Side-chain swaps in a minibinder against a VanZ-like protein

The site on this VanZ-like family protein from Roseobacteraceae posed the problem of gripping a largely greasy helical surface while satisfying the polar groups scattered across it. Both the structures and the binding outcomes described here were computed, not measured.

Target sequence: MTQRITTVLTLALALTIAWGTLSPPGGAGIPWPLSDKQIHALAFCLLVLPLSLTRPASIRWLAPCAFAYGAAIELIQPFVGRSAEWGDLLADGIGIAIGIVPGLIRARLGRAA

Starting binder, a 63-residue minibinder with two helices: QPTAFKAVFLGQITIVIKLVELTTRRDAGGDEGVEEEEEELERLLAANVELQAKALEEAAEDQ

The two are predicted to dock like this:
């Protein structure tokens, strides 16, 4: 059950990221206190957190795949009227790095304890 | 639809937070309420996915 929930949640988050990043400009009227870079970091943090937490061994493929996903989005964005910005990919990477931390801690405590 | 996107994304954040809480409680050895919380989490996720699918369908129809 938990792994199904994790998998579906991760896929739904990936779709939300594509939805938010590949929609034409002006589609996100949410009053966020966060900048575009911070939203990228938050979204990618959330993307990798469920699977990295529940299956930390997956981090080895999850982190590179999530980063590649962010790169693919940047390559697609010009086709939908958005700028491709490498600062956004950096924010994605920072988010991924943060998002895997709880899983790394859990794996360490669960094995060491 | 900015409102739909907001609702979907906020729901996903909530589900992630609940998953972290559930995993933490399970690691502490607590079995009480874990099954019920998993069922609630699955219901929340299913509702979120349905909302997302409807919102994306509506966006496509506005083409």
């Amino acid at each position: 059950m938990t792994q199904r929930i994790t998998t579906v949640l991760t896929l739904a988050l990936a779709l939300t990221i594509a939805w938010g990043t590949l929609s034409p400009p002006g589609g996100a009227g949410i009053p966020w206190p966060l900048s575009d870079k911070q939203i990228h970091a938050l979204a990618f943090c959330l993307l990798v957190l469920p699977l990295s937490l529940t299956r930390p061994a997956s981090i080895r493929w999850l982190a590179p795949c999530a980063f590649a996903y962010g790169a693919a989005i940047e390559l697609i964005q010009p086709f939908v009227g958005r700028s491709a910005e490498w600062g956004d990919l950096l924010a994605d990477g920072i988010g991924i790095a943060i998002g895997i931390v709880p899983g790394l801690i859990r794996a360490r405590l669960g094995r060491a304890a | 639809q900015p409102t739909a996107f907001k609702a979907v994304f906020l729901g996903q954040i909530t589900i992630v937070i609940k998953l972290v809480e559930l995993t933490t409680r399970r690691d502490a050895g607590g079995d009480e309420g874990v099954e019920e919380e998993e069922e609630e989490l699955e219901r929340l996720l299913a509702a979120n996915v349905e909302l997302q699918a409807k919102a994306l369908e509506e966006a496509a129809e506005d083409q």

Each step applied swaps to the current lead, initially the starting binder, and was compared with it. Residues belong to the binder unless marked as the target's.

In step 1, F5E+L10F+L19E+E38M was predicted to leave binding about the same. F5 had lain against target T16, W19, G20 and I30, whereas E5 kept only W19, and F10 still met target W32. E19 traded packing on target P50 for a hydrogen bond to target T6, while M38 lost the bond to target T2. Gains may have offset losses, and the lead stayed.

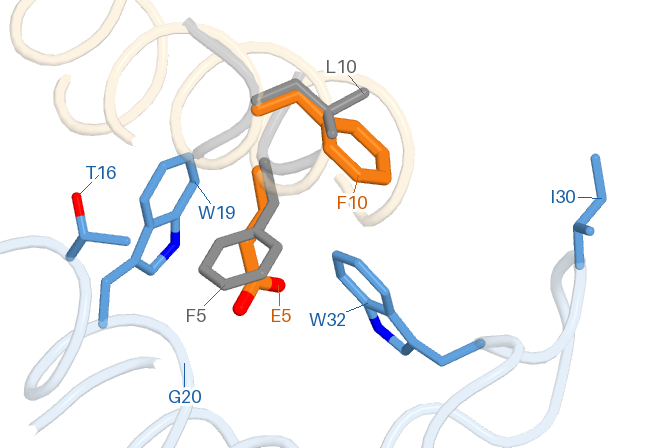
F5E and L10F near target T16, W19, G20, I30 and W32, with old side chains gray, new ones orange and target residues blue. The close-ups each come from a single predicted structure, whose polar contacts are dashed; some don't hold up in repeat predictions, and the text doesn't count them.

In step 2, the modelled interaction was essentially unaffected by E42D. The shorter acid kept the salt bridge to target R4 and the contact with target I5, suggesting that either length served. The swap was not retained.

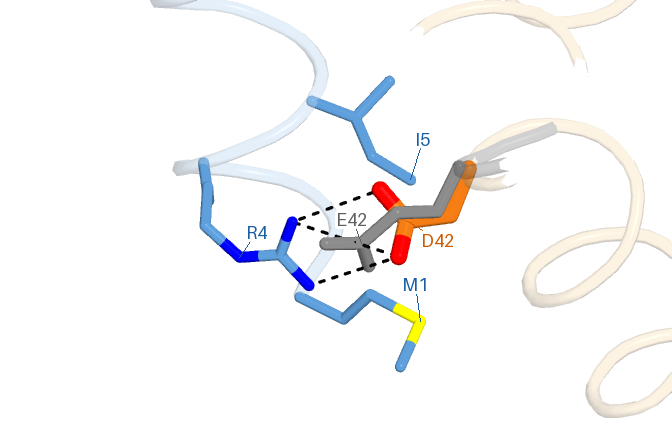
E42D beside target M1, R4 and I5.

Following T23I+R25K+L56I+A59D in step 3, the binder was expected to bind more tightly, and it became the current lead. D59 added a hydrogen bond to target W19, whose indole NH can donate to a carboxylate. I23 offered target L53 and R106 a greasier surface than threonine had, I56 stayed on target L15 and W19, and position 25 remained off the interface. No single swap could be credited.

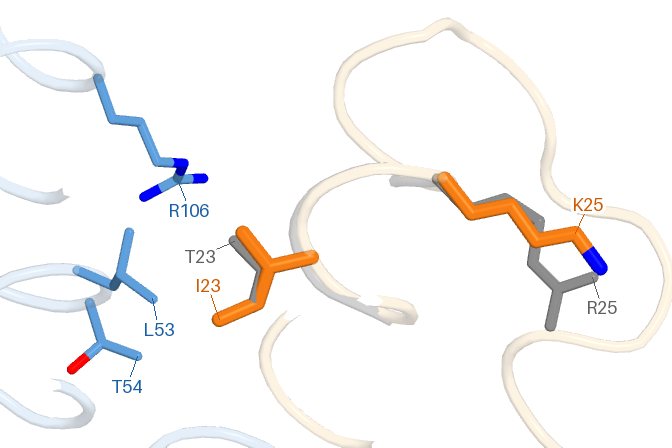
T23I and R25K with target L53, T54 and R106.

With L10S+L19I+L41E+E42D in step 4, the complex showed severely impaired predicted binding. No reliable arrangement emerged from which to read contacts. Since E42D alone had been harmless, suspicion fell on the replaced leucines, which had covered target W32, P50 and I5, respectively.

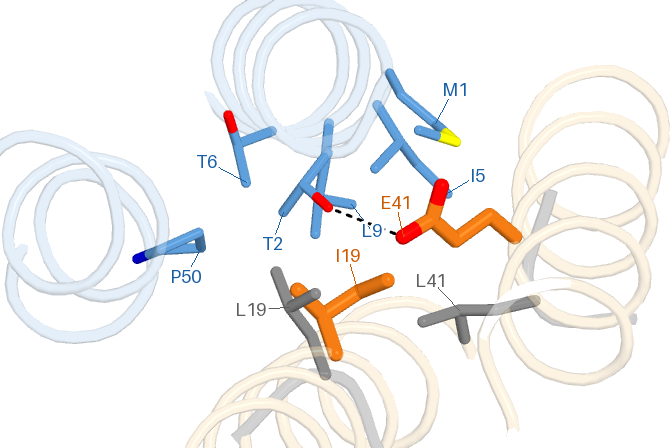
L19I and L41E near target T2, I5, T6, L9 and P50.

On the step 5 prediction, F5N+V8Y+V16K+E39F made binding far weaker, and the binder could not be placed with confidence. V16 had nestled among target L9, L46 and L49, where a lysine charge would probably be costly to bury. The ring of F5 was also gone, and V8 and E39 had touched target W19 and M1, so the cause was not isolated.

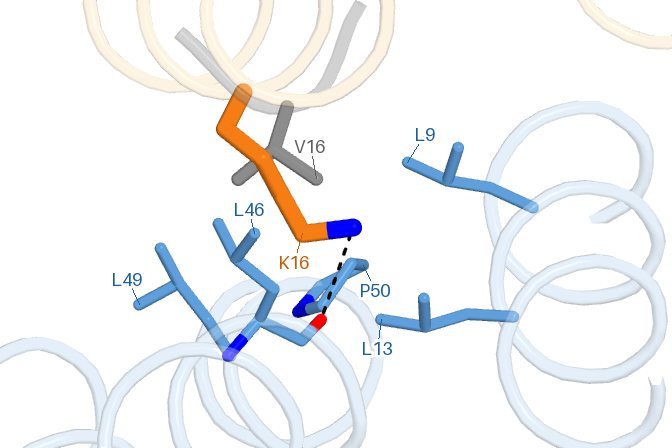
V16K among target L9, L13, L46, L49 and P50.

In step 6, the computed interaction suffered with K6P+L19I+E38D+Q63M. D38 lost the hydrogen bonds that E38 had made to the side chain and backbone of target T2, perhaps through shorter reach. I19 shifted from target P50 to T6, and M63 picked up target P24. P6 still touched target W32, although proline can strain a helix.

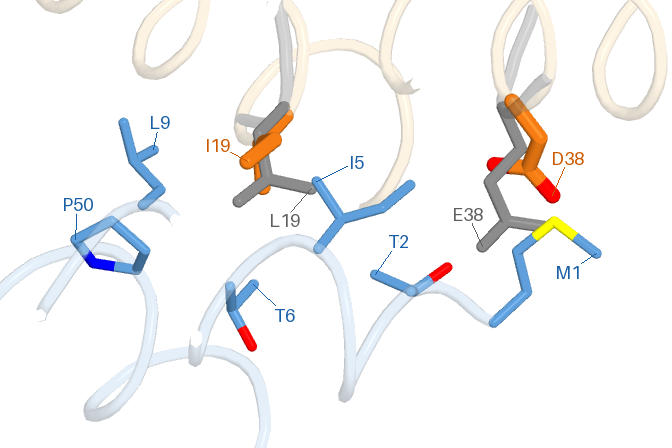
E38D and L19I near target M1, T2, T6 and P50.

Following I15V in step 7, the binder was expected to bind about as tightly as the current lead, which was kept. Valine still reached target L9, so the extra carbon of isoleucine apparently added little.

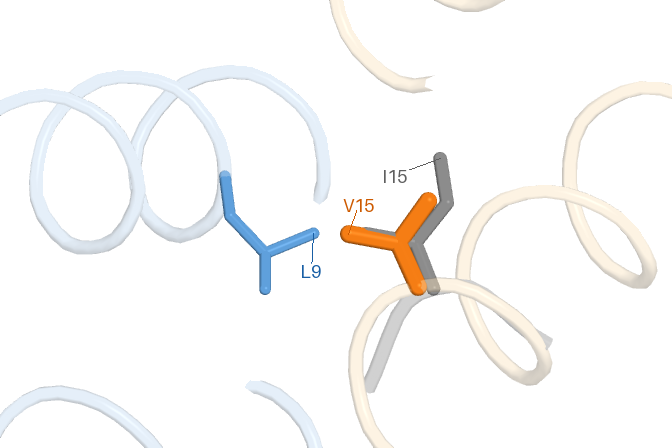
I15V beside target L9.

With D62S in step 8, the complex showed improved predicted binding, and the swap was carried forward. Neither side chain, near the end of the second helix, made lasting contact with the target, so the contacts did not explain the gain.

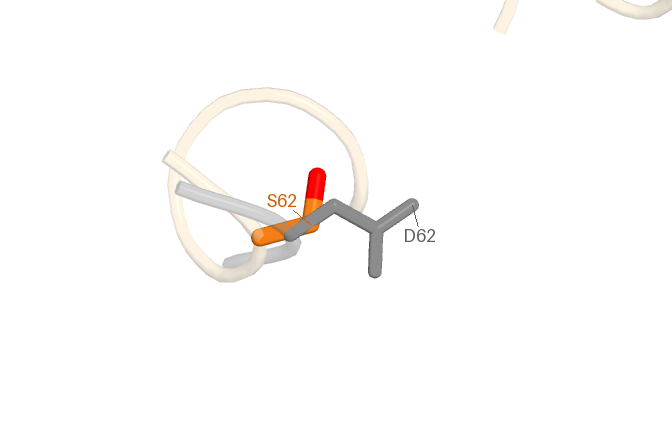
D62S, with no target residue close enough to draw.

On the step 9 prediction, Q12A made binding weaker. Glutamine had rested against target A12 and L13 and hydrogen-bonded to target T16, while alanine kept only L13. This lone swap suggested the value of a side chain that both filled the space and paired with a hydroxyl amid nonpolar neighbors.

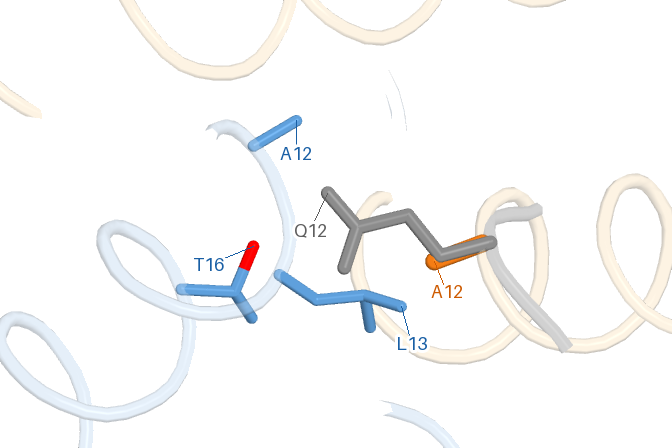
Q12A opposite target A12, L13 and T16.

In step 10, the modelled interaction suffered greatly with F5Y+K6S+Q52I+D59V. Y5 preserved the contacts of phenylalanine, but S6 only grazed target I30 and W32. I52 could not reproduce the hydrogen bonds of Q52 to target T16 and the target A12 backbone, and V59 lost the bond to target W19. Removing these polar partners plausibly contributed.

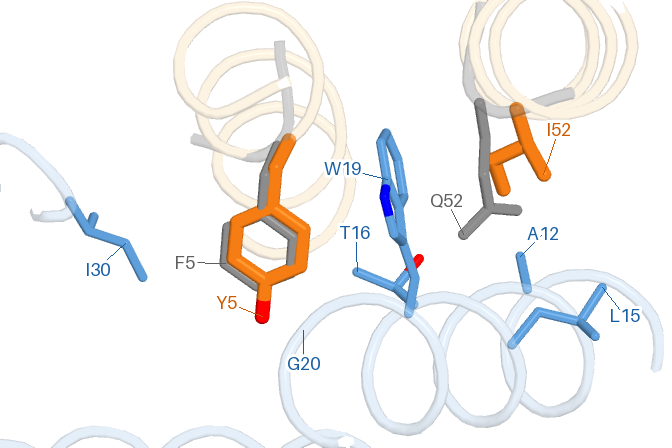
F5Y and Q52I near target A12, L15, T16, W19 and G20.

Following K6F+I23T+I56L+S62D in step 11, the binder was expected to bind less tightly. F6 met target I30 and W32 as lysine had, and the other positions also kept their contact patterns, leaving the decline unexplained at the interface. Those swaps did, however, restore starting residues, including the aspartate whose replacement had helped in step 8.

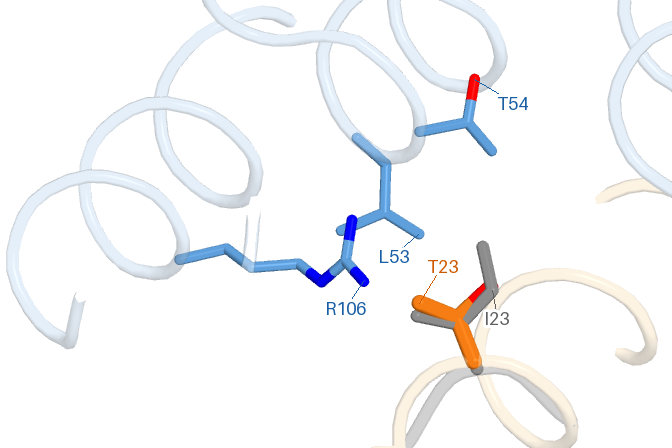
I23T beside target L53, T54 and R106.

With K6Y+L10G+G30D+E42D in step 12, the complex showed improved predicted binding and supplied the next lead. Y6 took over from lysine against target I30 and W32, where a ring might pack well, although F6 had appeared in a weaker variant. G10 gave up target W32, D30 lay off the interface, and D42 kept the bridge to target R4. F9 also gained target L13, but the benefit could not be assigned to one swap.

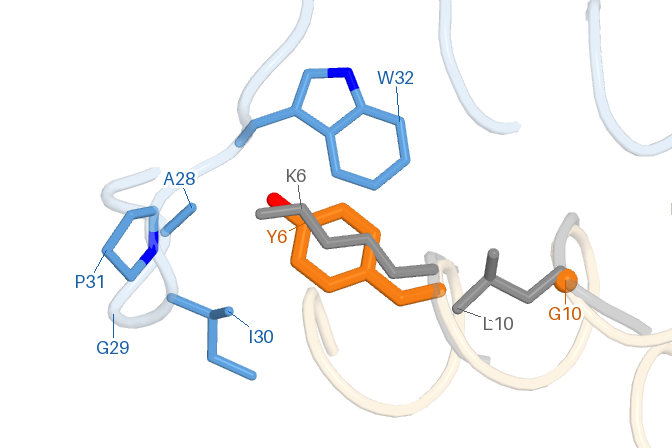
K6Y and L10G near target I30, P31 and W32.

On the step 13 prediction, Q12Y+D27S+L45F+D59S made binding much weaker. Y12 spread onto target L9 but lost the hydrogen bond to target T16, and F45 moved from target I5 toward A12. S27 reduced the salt bridge with target R106 to a hydrogen bond, and S59 let go of target W19. Added bulk seemingly did not compensate for the lost polar pairings.

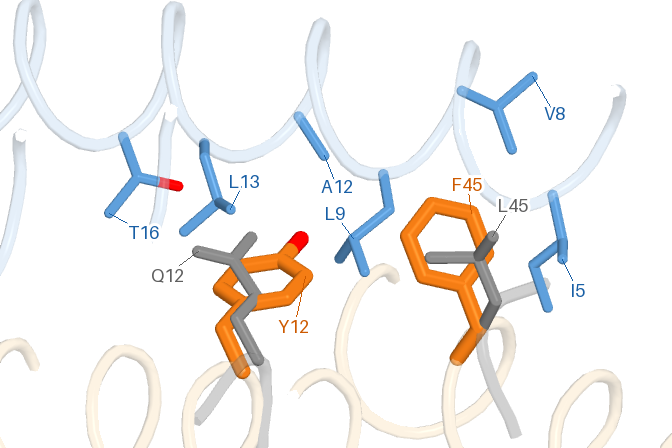
Q12Y and L45F against target I5, V8, L9, A12, L13 and T16.

In step 14, the computed interaction was largely unaffected by I17T, which was not adopted. Neither residue steadily engaged the target, consistent with a tolerant position.

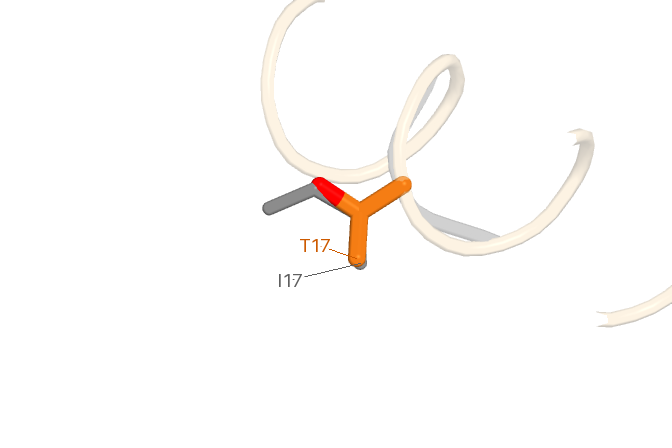
I17T, with no target residue within drawing range.

Following A4F+F5W+F9Y+D59E in step 15, the binder was expected to bind far less tightly. W5 kept target W19 but lost T16 and G20, and Y9 lost target L13 and L42, perhaps because its hydroxyl suited that greasy patch poorly. F4 found no stable partner, while E59 preserved the bond to target W19. The enlarged rings at positions 5 and 9 seemed the likelier cause.

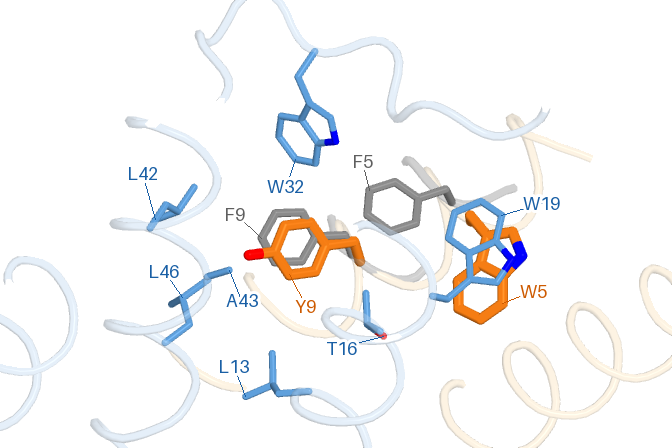
F9Y and F5W near target L13, T16, W19, L42, A43 and L46.

With V8L+R26N+E38Q+D42N in step 16, the complex showed sharply impaired predicted binding. L8 stayed on target W19, but N26 lost the hydrogen bond to target T2, and Q38 still bonded to that residue but no longer to its backbone. Neutral N42 forfeited the salt bridge to target R4 and the contact with I5. The polar network at the target's N-terminus had thinned, a likely source of the loss.

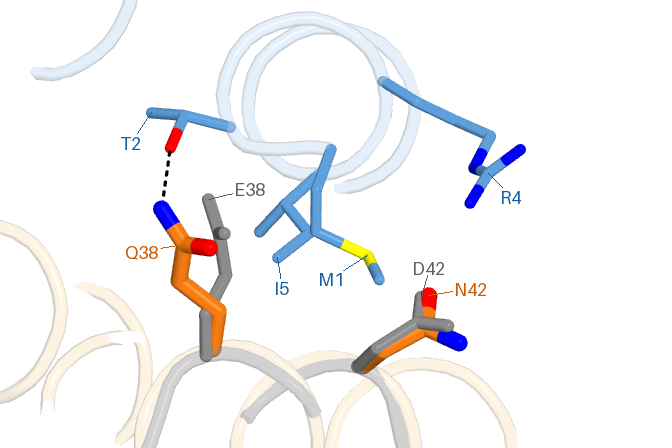
E38Q and D42N near target M1, T2, R4 and I5.

On the step 17 prediction, I15T made binding no different, and the lead was unchanged. Threonine, branched like isoleucine and valine, still touched target L9, suggesting that a modest contact sufficed.

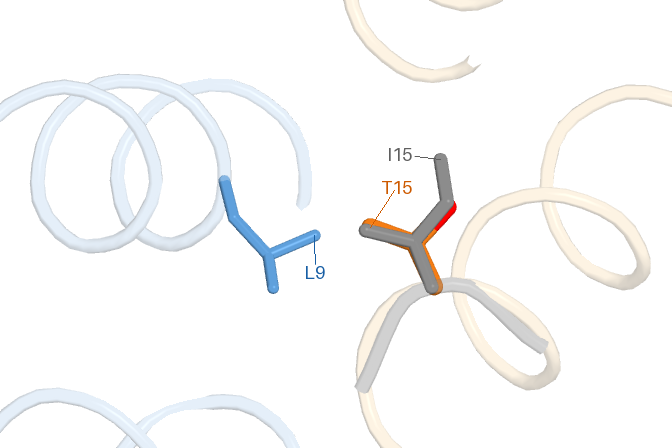
I15T beside target L9.

The best design overall came from step 12 and carried K6Y+L10G+T23I+R25K+G30D+E42D+L56I+A59D+D62S. It was predicted to bind far better than the starting binder, with a confidently modelled interface.

Final sequence: QPTAFYAVFGGQITIVIKLVELITKRDAGDDEGVEEEEEELDRLLAANVELQAKAIEEDAESQ

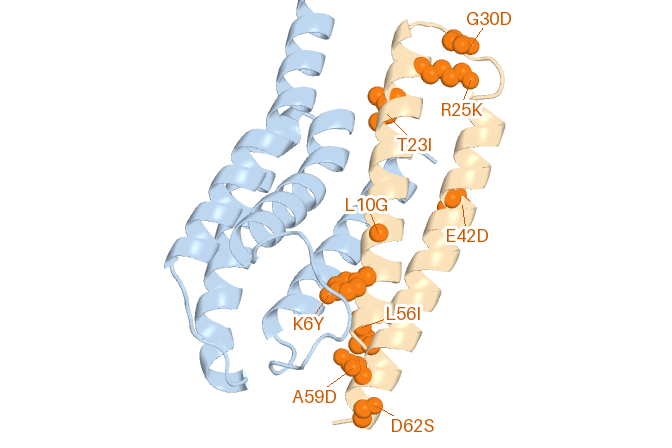
The final complex, with the target pale blue, the binder pale orange and side chains that differ from the start as orange spheres.

Overall, the predictions favored a well-fitted nonpolar core: F5 on target T16, W19 and G20, F9 among target L13, L42, A43 and L46, and aliphatic I13, V16, V20, I23 and L45 along target I5, L9, L46 and L53. Y6 covered target I30 and W32, and V8 and I56 lay against target W19. Favored polar partners were Q12 and Q52 for target T16, R26 and E38 for target T2, D59 for target W19, D27 for target R106, and either acid at position 42 for target R4. Positions 10, 15 and 17 appeared permissive, and serine was preferred to aspartate at 62.

The predictions disfavored cutting Q12 back to alanine. They also argued against a charge at position 16, larger rings at 5 and 9, and stripping several polar pairings at once, although these warnings rested on combined swaps.